The target was a MarR family transcriptional regulator from Pelagibacterium.

Target sequence: MFDYQAATPHWVNRLSFLIRAEVQQRFKAAGYAITAEEWAMLMLLWPNAPQSMGQLAAVSLRDRTTVTRLVDSMVAKGLLERTPAPNDRRSVLVDLGPKGRALEAPLTAIVGDFIAQATKGLSADEIARANAVLQKMTANILGENDPLS

Starting minibinder sequence: DDDDERRRREALTRLFLVDLFLSSFFDDDSDDPVARARALNARERVFEKSFERALRAGFSDELRRVYDWQRRLFRHLRRRLAANPEARAFFRSQ

Predicted starting complex, target first:
């Protein structure tokens, strides 16, 4: 009888794995031949471009040489582009290239379709209740009384 | 109205996409506490910029809740890293 009280964290862990695997599979099925490191770089730059090479290295926990090589490869593919930093000889700015900018919309649409499929058949009330439960569990772990107060 | 709901959905989807892929950077197992502290700050800034983009799409109340939750998470993670004196010194230098 002990086992059922732990079922909620087990389901959360199972869903987390399935969400990540399904999103990546849908990108591949749609024909986007982009490595995981390349996706991660685009995710960093879509909300916040341009960035310096140092900023990108810090986020990735990669050394500067590894990040530089990845950026140069992505520039050659048209995913990224180098932007000269005016009056700052220490900075090489990295921006989205035309192909990199073009990927955000279709990838966002694929993820939106996944979310719609994953919540199919759930009412708005069911979704709101599930979110409230998960938010309460999160607040308990963080040591807070009310997640929205 | 359907256009407002669509914009809200797109904005939340973009935030979800950023969060999904930022977590893959946390898979790296660095023993350098300053590098981890620097990465945490840098990732928080990426989220802040994603949130600013979402706000310009026009949904403040739902997005404010997402923002508050993410800030709580970053504060929690920062507290855990700041148990290390070198990481704490790095955070104070920012």
């Amino acid at each position: 009888m002990f086992d059922y009280q732990a079922a909620t964290p087990h389901w959360v862990n199972r869903l987390s794995f399935l969400i990540r695997a399904e999103v990546q599979q849908r990108f591949k099925a749609a024909g986007y031949a982009i490595t995981a490191e390349e996706w991660a770089m685009l995710m960093l730059l879509w909300p916040n471009a341009p960035q310096s090479m140092g900023q990108l290295a810090a986020v990735s926990l990669r050394d500067r040489t590894t990040v530089t090589r990845l950026v140069d490869s992505m520039v050659a593919k048209g995913l990224l582009e180098r932007t000269p930093a005016p009056n700052d000889r220490r900075s090489v700015l990295v921006d989205l290239g035309p192909k990199g900018r073009a990927l955000e919309a279709p990838l966002t649409a694929i993820v939106g379709d996944f979310i719609a499929q994953a919540t199919k058949g759930l009412s708005a009330d069911e979704i709101a209740r599930a979110n409230a439960v998960l938010q309460k569990m999160t607040a308990n772990i963080l040591g807070e009384n009310d997640p929205l107060s | 109205d359907d256009d407002d709901e669509r914009r809200r959905r797109e904005a939340l989807t973009r935030l979800f996409l950023v969060d999904l892929f930022l977590s893959s950077f946390f898979d790296d197992d660095s023993d350098d506490p300053v590098a981890r502290a620097r990465a945490l700050n840098a990732r928080e800034r990426v989220f802040e910029k994603s949130f600013e983009r979402a706000l310009r799409a026009g949904f403040s109340d739902e997005l404010r809740r997402v923002y508050d939750w993410q800030r709580r998470l970053f504060r929690h993670l920062r507290r855990r890293l700041a148990a290390n004196p070198e990481a704490r010194a790095f955070f104070r230098s920012q």

Every structure and binding outcome described here was computed, and nothing was measured.

The first step, K49H, replaced a lysine in the binder's second helix that lay against the target's Pro47 and Asn48. Predicted binding was weaker. The variant could not be placed reliably on the target, so its contacts were unknown. Histidine may have lacked the reach and flexibility to follow this loop.

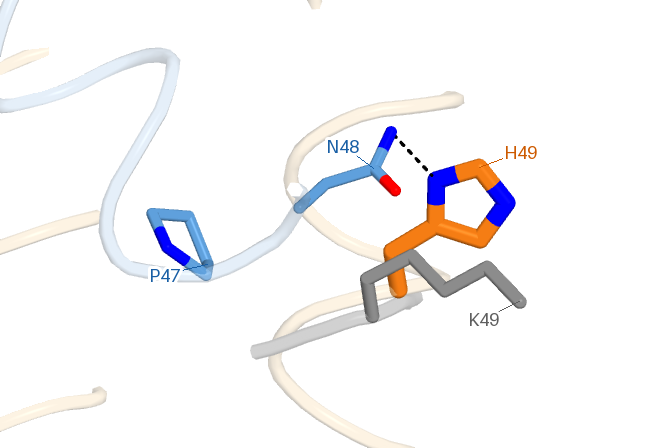
K49H beside the target's Pro47 and Asn48, with the old side chain in gray, the new one in orange and target residues in blue. The close-ups each come from a single predicted structure, whose polar contacts are dashed; only those that persist from model to model count as bonds in the text.

F21P+S50A+R65G+R75K touched all three binder helices. Phe21 had packed on the target's Phe27, Trp39 and Met43, Ser50 on Pro47 and Arg65 on Leu148, while Arg75 grazed Glu144. The combination was expected to hurt, and it yielded no trustworthy pose. Proline and glycine both tend to destabilize helices, though no single replacement could be blamed.

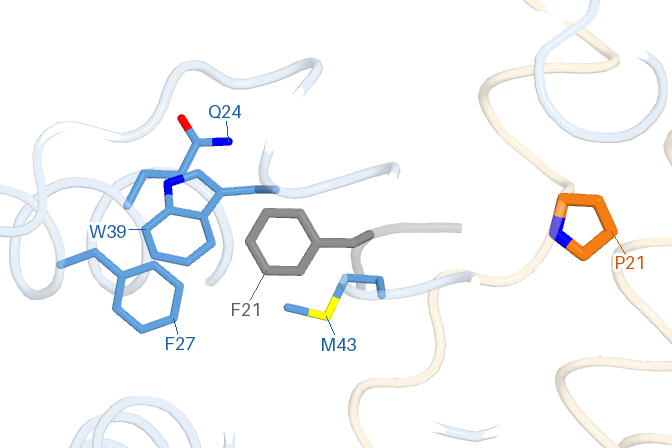
F21P, laid onto the parent's pose, with the target's Gln24, Phe27, Trp39 and Met43.

R53L replaced a binder arginine that hydrogen-bonded to the backbone of the target's Trp46, rested on Pro47 and formed a salt bridge with Glu104. Binding was predicted to weaken. The pose was uncertain, but leucine can make neither polar interaction, which was a plausible cause.

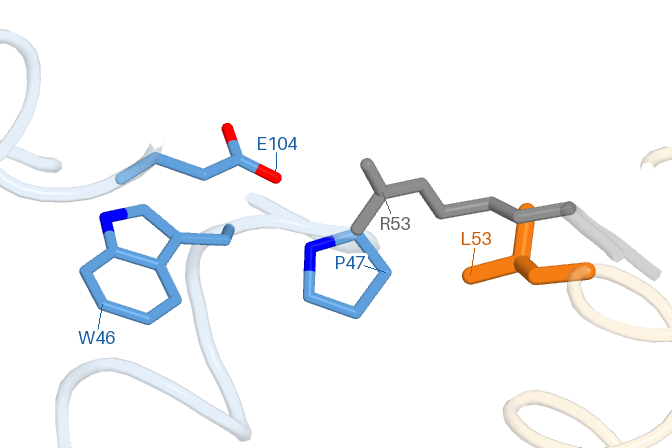
R53L near the target's Trp46, Pro47 and Glu104.

In the binder's third helix, R65F put an aromatic ring where arginine had leaned on the target's Leu148. This was expected to hurt. With no dependable pose to inspect, it remained unclear why a hydrophobic side chain did poorly next to a leucine.

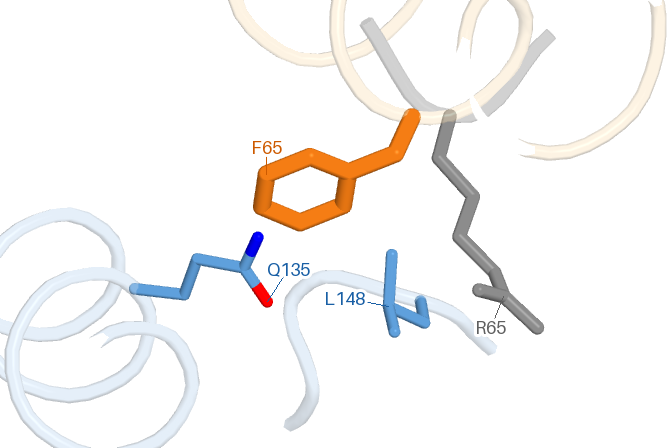
R65F, laid onto the parent's pose, with the target's Gln135 and Leu148.

F21A trimmed the first-helix ring that packed on the target's Phe27, Trp39 and Met43. Predicted binding was far stronger, and this design became the parent. Ala21 sat against the target's Ala40, Met43 and Leu44. The binder's Arg14 gained a salt bridge with the target's Glu104 and its Val18 reached Pro47, although its Ser23 lost a hydrogen bond to Arg20. The ring had probably been too bulky, and a small residue that favors helices may have let the whole helix settle better.

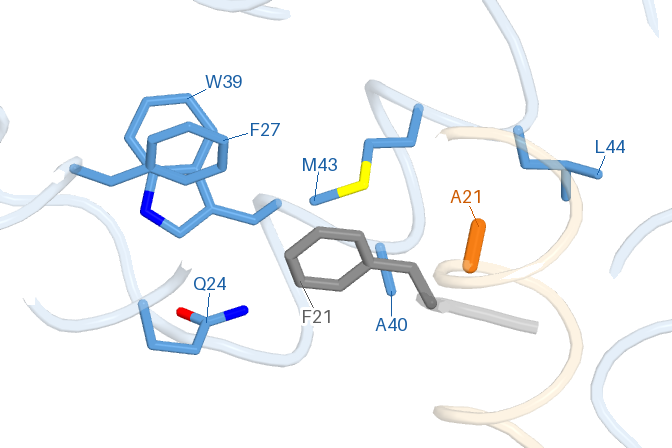
F21A with the target's Gln24, Phe27, Trp39, Ala40, Met43 and Leu44.

The next step was T13I+S30V+R43W+S50A. The binder's Thr13 had touched the target's Thr108 and Val111, and its Ser30 had touched Leu61. Its Arg43 packed on Val59 and hydrogen-bonded to that residue's backbone, and its Ser50 lay on Pro47 with a hydrogen bond to Asn48. Together the replacements were expected to help, and all were carried forward. Ile13 extended to the target's Ile115, and Trp43 kept the Val59 interactions while adding Leu61. Val30 stayed on Leu61, and Ala50 stayed on Pro47 without the hydrogen bond. The binder's Arg14 traded its salt bridge for a hydrogen bond to the target's Thr108. Fuller coverage of hydrophobic surface probably contributed, but the credit could not be divided.

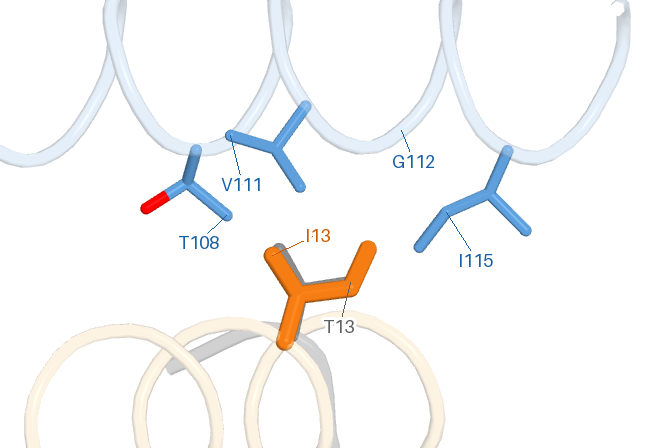
T13I with the target's Thr108, Val111, Gly112 and Ile115.

In F16Y+D28E+R53K+R72N, the outgoing Phe16 had packed on the target's Val111, and Asp28 had brushed Ser60 and Leu61. The binder's Arg53 had engaged Trp46, Pro47 and Glu104, and its Arg72 had paired with Glu144. Predicted binding was much weaker. Tyr16 still met the target's Val111, and Glu28 found a salt bridge with Arg62, but Lys53 and Asn72 lost the pairings with Glu104 and Glu144. Those losses may have outweighed the gain, though this step could not separate the effects.

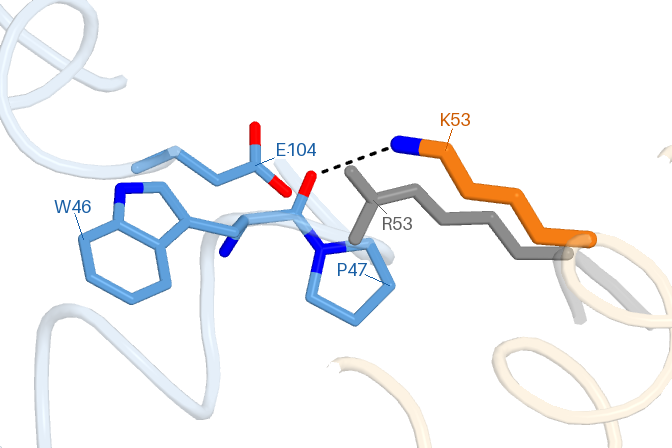
R53K, one of the combined replacements, with the target's Trp46, Pro47 and Glu104.

W69F shrank a third-helix ring that rested on the target's Gln135, Thr138 and Ala139. Predicted binding was essentially unchanged, and the parent kept its tryptophan. Phe69 touched the same residues, suggesting that either aromatic ring could cover this patch.

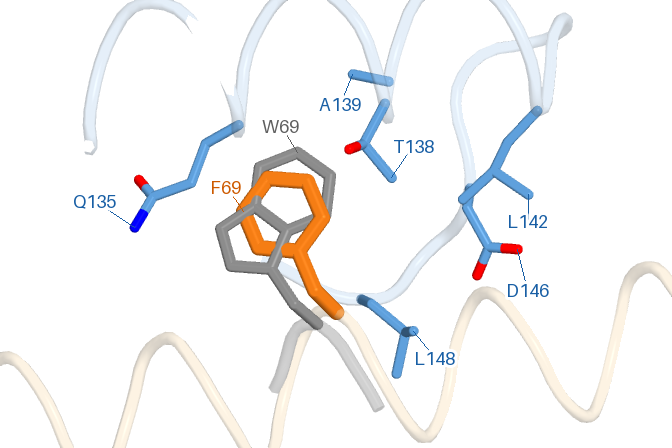
W69F with the target's Gln135, Thr138, Ala139, Leu142, Asp146 and Leu148.

V18L lengthened a first-helix side chain that had touched the target's Pro47. The replacement was expected to help and entered the parent. Leu18 packed on the target's Leu44, which also picked up the binder's Val46 while losing its Ala21 and Leu22. The binder's Arg14 recovered its salt bridge with Glu104, and its Phe16 regained the target's Ile19. Leucine's longer reach and greater comfort in a helix probably improved the fit.

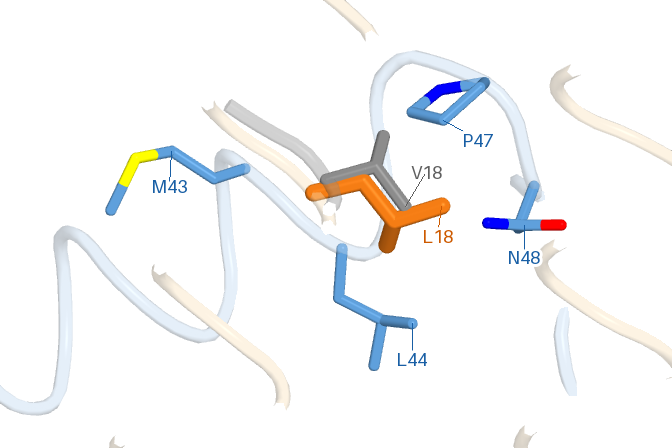
V18L with the target's Met43, Leu44, Pro47 and Asn48.

E62Y replaced a third-helix glutamate that had no consistent contact with the target. Binding was predicted to be far weaker. Tyr62 only skimmed the target's Asn131, while the binder's distant Ile13 and Arg14 lost contact with Ile115 and Thr108, respectively. The local contacts did not explain so large an effect.

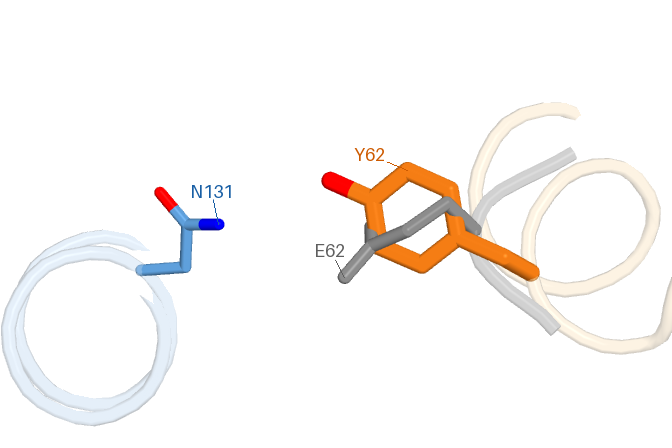
E62Y near the target's Asn131.

F25D put an acid in place of the first-helix ring that packed on the target's Ala40 and Ser60. It was expected to hurt badly. Asp25 kept Ser60 and formed a salt bridge with the target's Arg62, but no longer touched Ala40. An ion pair was apparently poor compensation for the lost nonpolar packing.

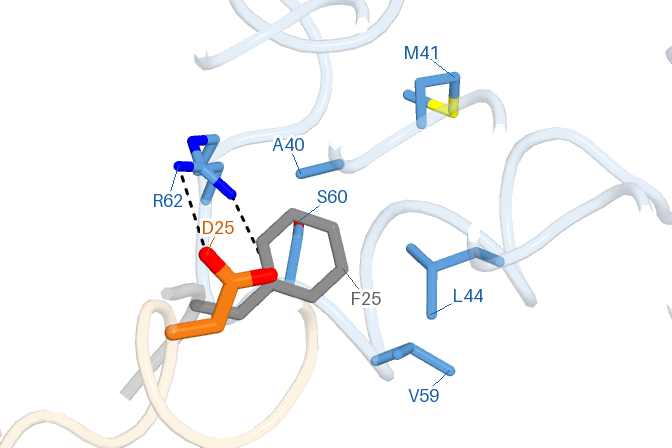
F25D with the target's Ala40, Met41, Leu44, Val59, Ser60 and Arg62.

L18G removed the binder side chain resting on the target's Leu44. Predicted binding became much weaker. Gly18 had only glancing contact with the target's Met43 and Pro47, and the binder's Ile13 and Arg14 let go of Ile115 and Thr108. Glycine likely left a gap and loosened the helix, consistent with the order of leucine, then valine, then glycine at this position.

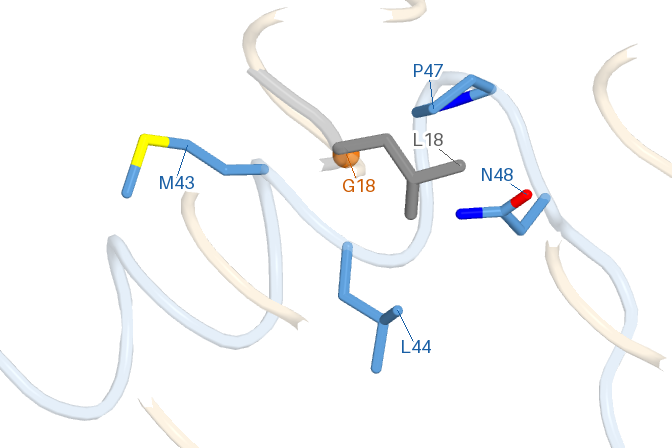
L18G with the target's Met43, Leu44, Pro47 and Asn48.

L22R introduced a charge where the binder's leucine lightly touched the target's Leu44 and Val59. This was expected to hurt. Arg22 made no lasting contact with the target, and the binder's Arg14 lost its packing on Thr108. A charged side chain may have been ill suited to the edge of this hydrophobic patch.

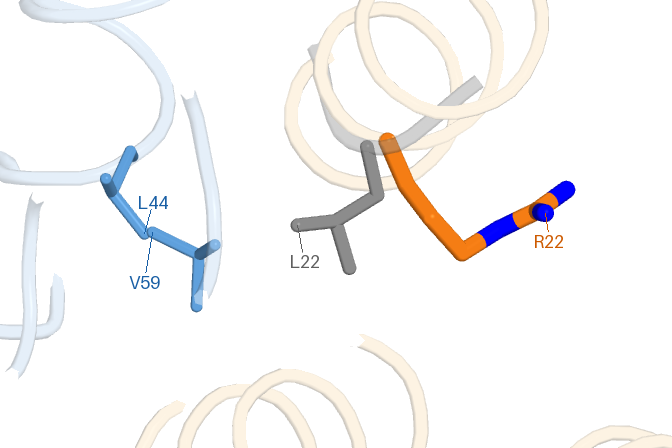
L22R near the target's Leu44 and Val59.

L20F enlarged a binder residue that packed on the target's Arg20 and Met43. Predicted binding was weaker. Phe20 kept those partners and added the target's Val23 and Gln24, while the binder's Arg14 again lost packing on Thr108. The added contacts did not account for the result, although the ring may have nudged the helix out of place.

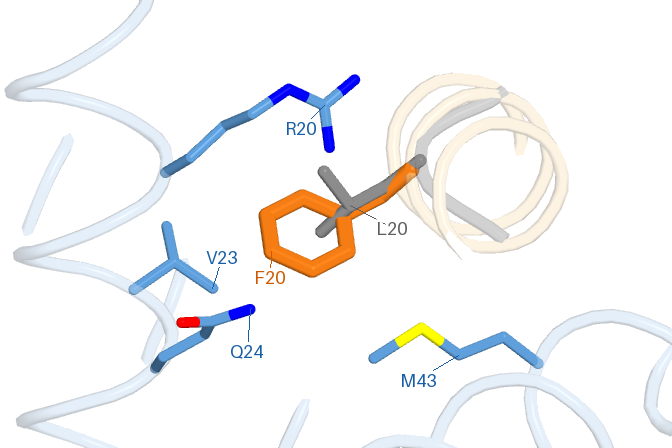
L20F with the target's Arg20, Val23, Gln24 and Met43.

R53K, now on its own, replaced the binder arginine that lay on the target's Pro47 and paired with Glu104. Binding was predicted to weaken. Lys53 kept Pro47 and hydrogen-bonded to the Trp46 backbone, but the salt bridge disappeared, as did the contacts of the binder's Arg14 with Thr108. Since leucine had also fared worse here, arginine's length and broad charged tip probably mattered for reaching Glu104.

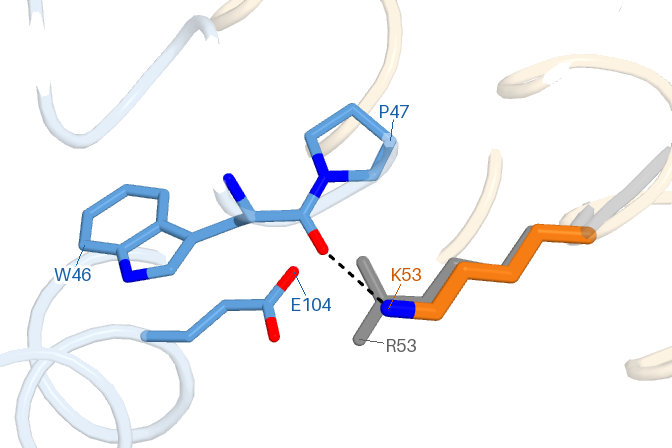
R53K with the target's Trp46, Pro47 and Glu104.

I13P changed the first-helix residue that packed on the target's Thr108, Val111 and Ile115. It was expected to hurt greatly. Pro13 touched only Val111 and Gly112. Nearby, the binder's Glu10 left the target's Thr108, and its Arg14 lost both the hydrogen bond to that residue and the packing on Glu104. Proline probably distorted the helix as well as covering less surface.

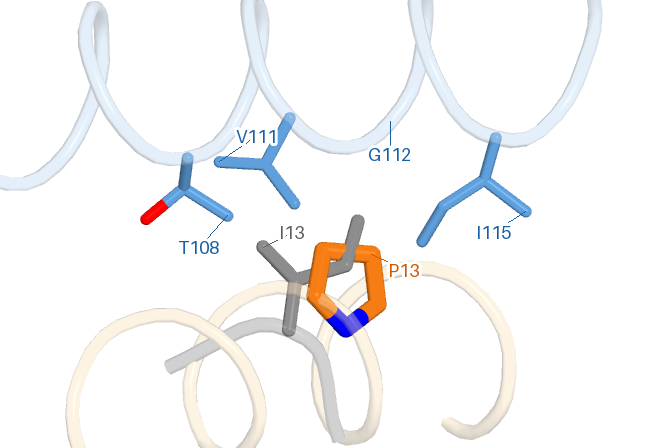
I13P with the target's Thr108, Val111, Gly112 and Ile115.

The best design overall carried T13I+V18L+F21A+S30V+R43W+S50A. Its interface was modelled with confidence, and its predicted binding was far stronger than that of the starting design.

Final sequence: DDDDERRRREALIRLFLLDLALSSFFDDDVDDPVARARALNAWERVFEKAFERALRAGFSDELRRVYDWQRRLFRHLRRRLAANPEARAFFRSQ

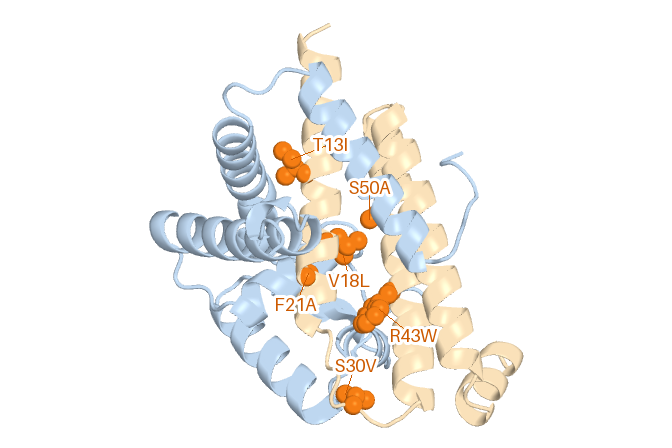
The final complex, with the target in pale blue, the binder in pale orange and the side chains that differ from the start as orange spheres.

The predictions favored a first helix with nonpolar side chains sized to fit the target. That meant alanine at binder position 21 against Ala40 and Met43, leucine at 18 on Leu44, leucine at 20 on Arg20 and Met43, and phenylalanine at 25 on Ala40 and Ser60. Isoleucine at 13 covered the target's Thr108, Val111 and Ile115, and tryptophan at 43 in the second helix covered Val59 and Leu61, though both were introduced only as part of a group. In the third helix, either tryptophan or phenylalanine served at 69, over the target's Gln135, Thr138 and Ala139.

Around that packing, the predictions favored arginine at binder position 53 for the target's Glu104, and lysine over histidine at 49 beside Asn48. The binder's Arg14 also paired with Glu104, and its Arg72 and Arg75 with Glu144, but none of these was varied alone. The predictions disfavored proline or glycine within the first helix, charges at 22 and 25, and aromatic rings at 20, 21, 62 and 65. Extra contacts or a new salt bridge were not in themselves signs of stronger predicted binding.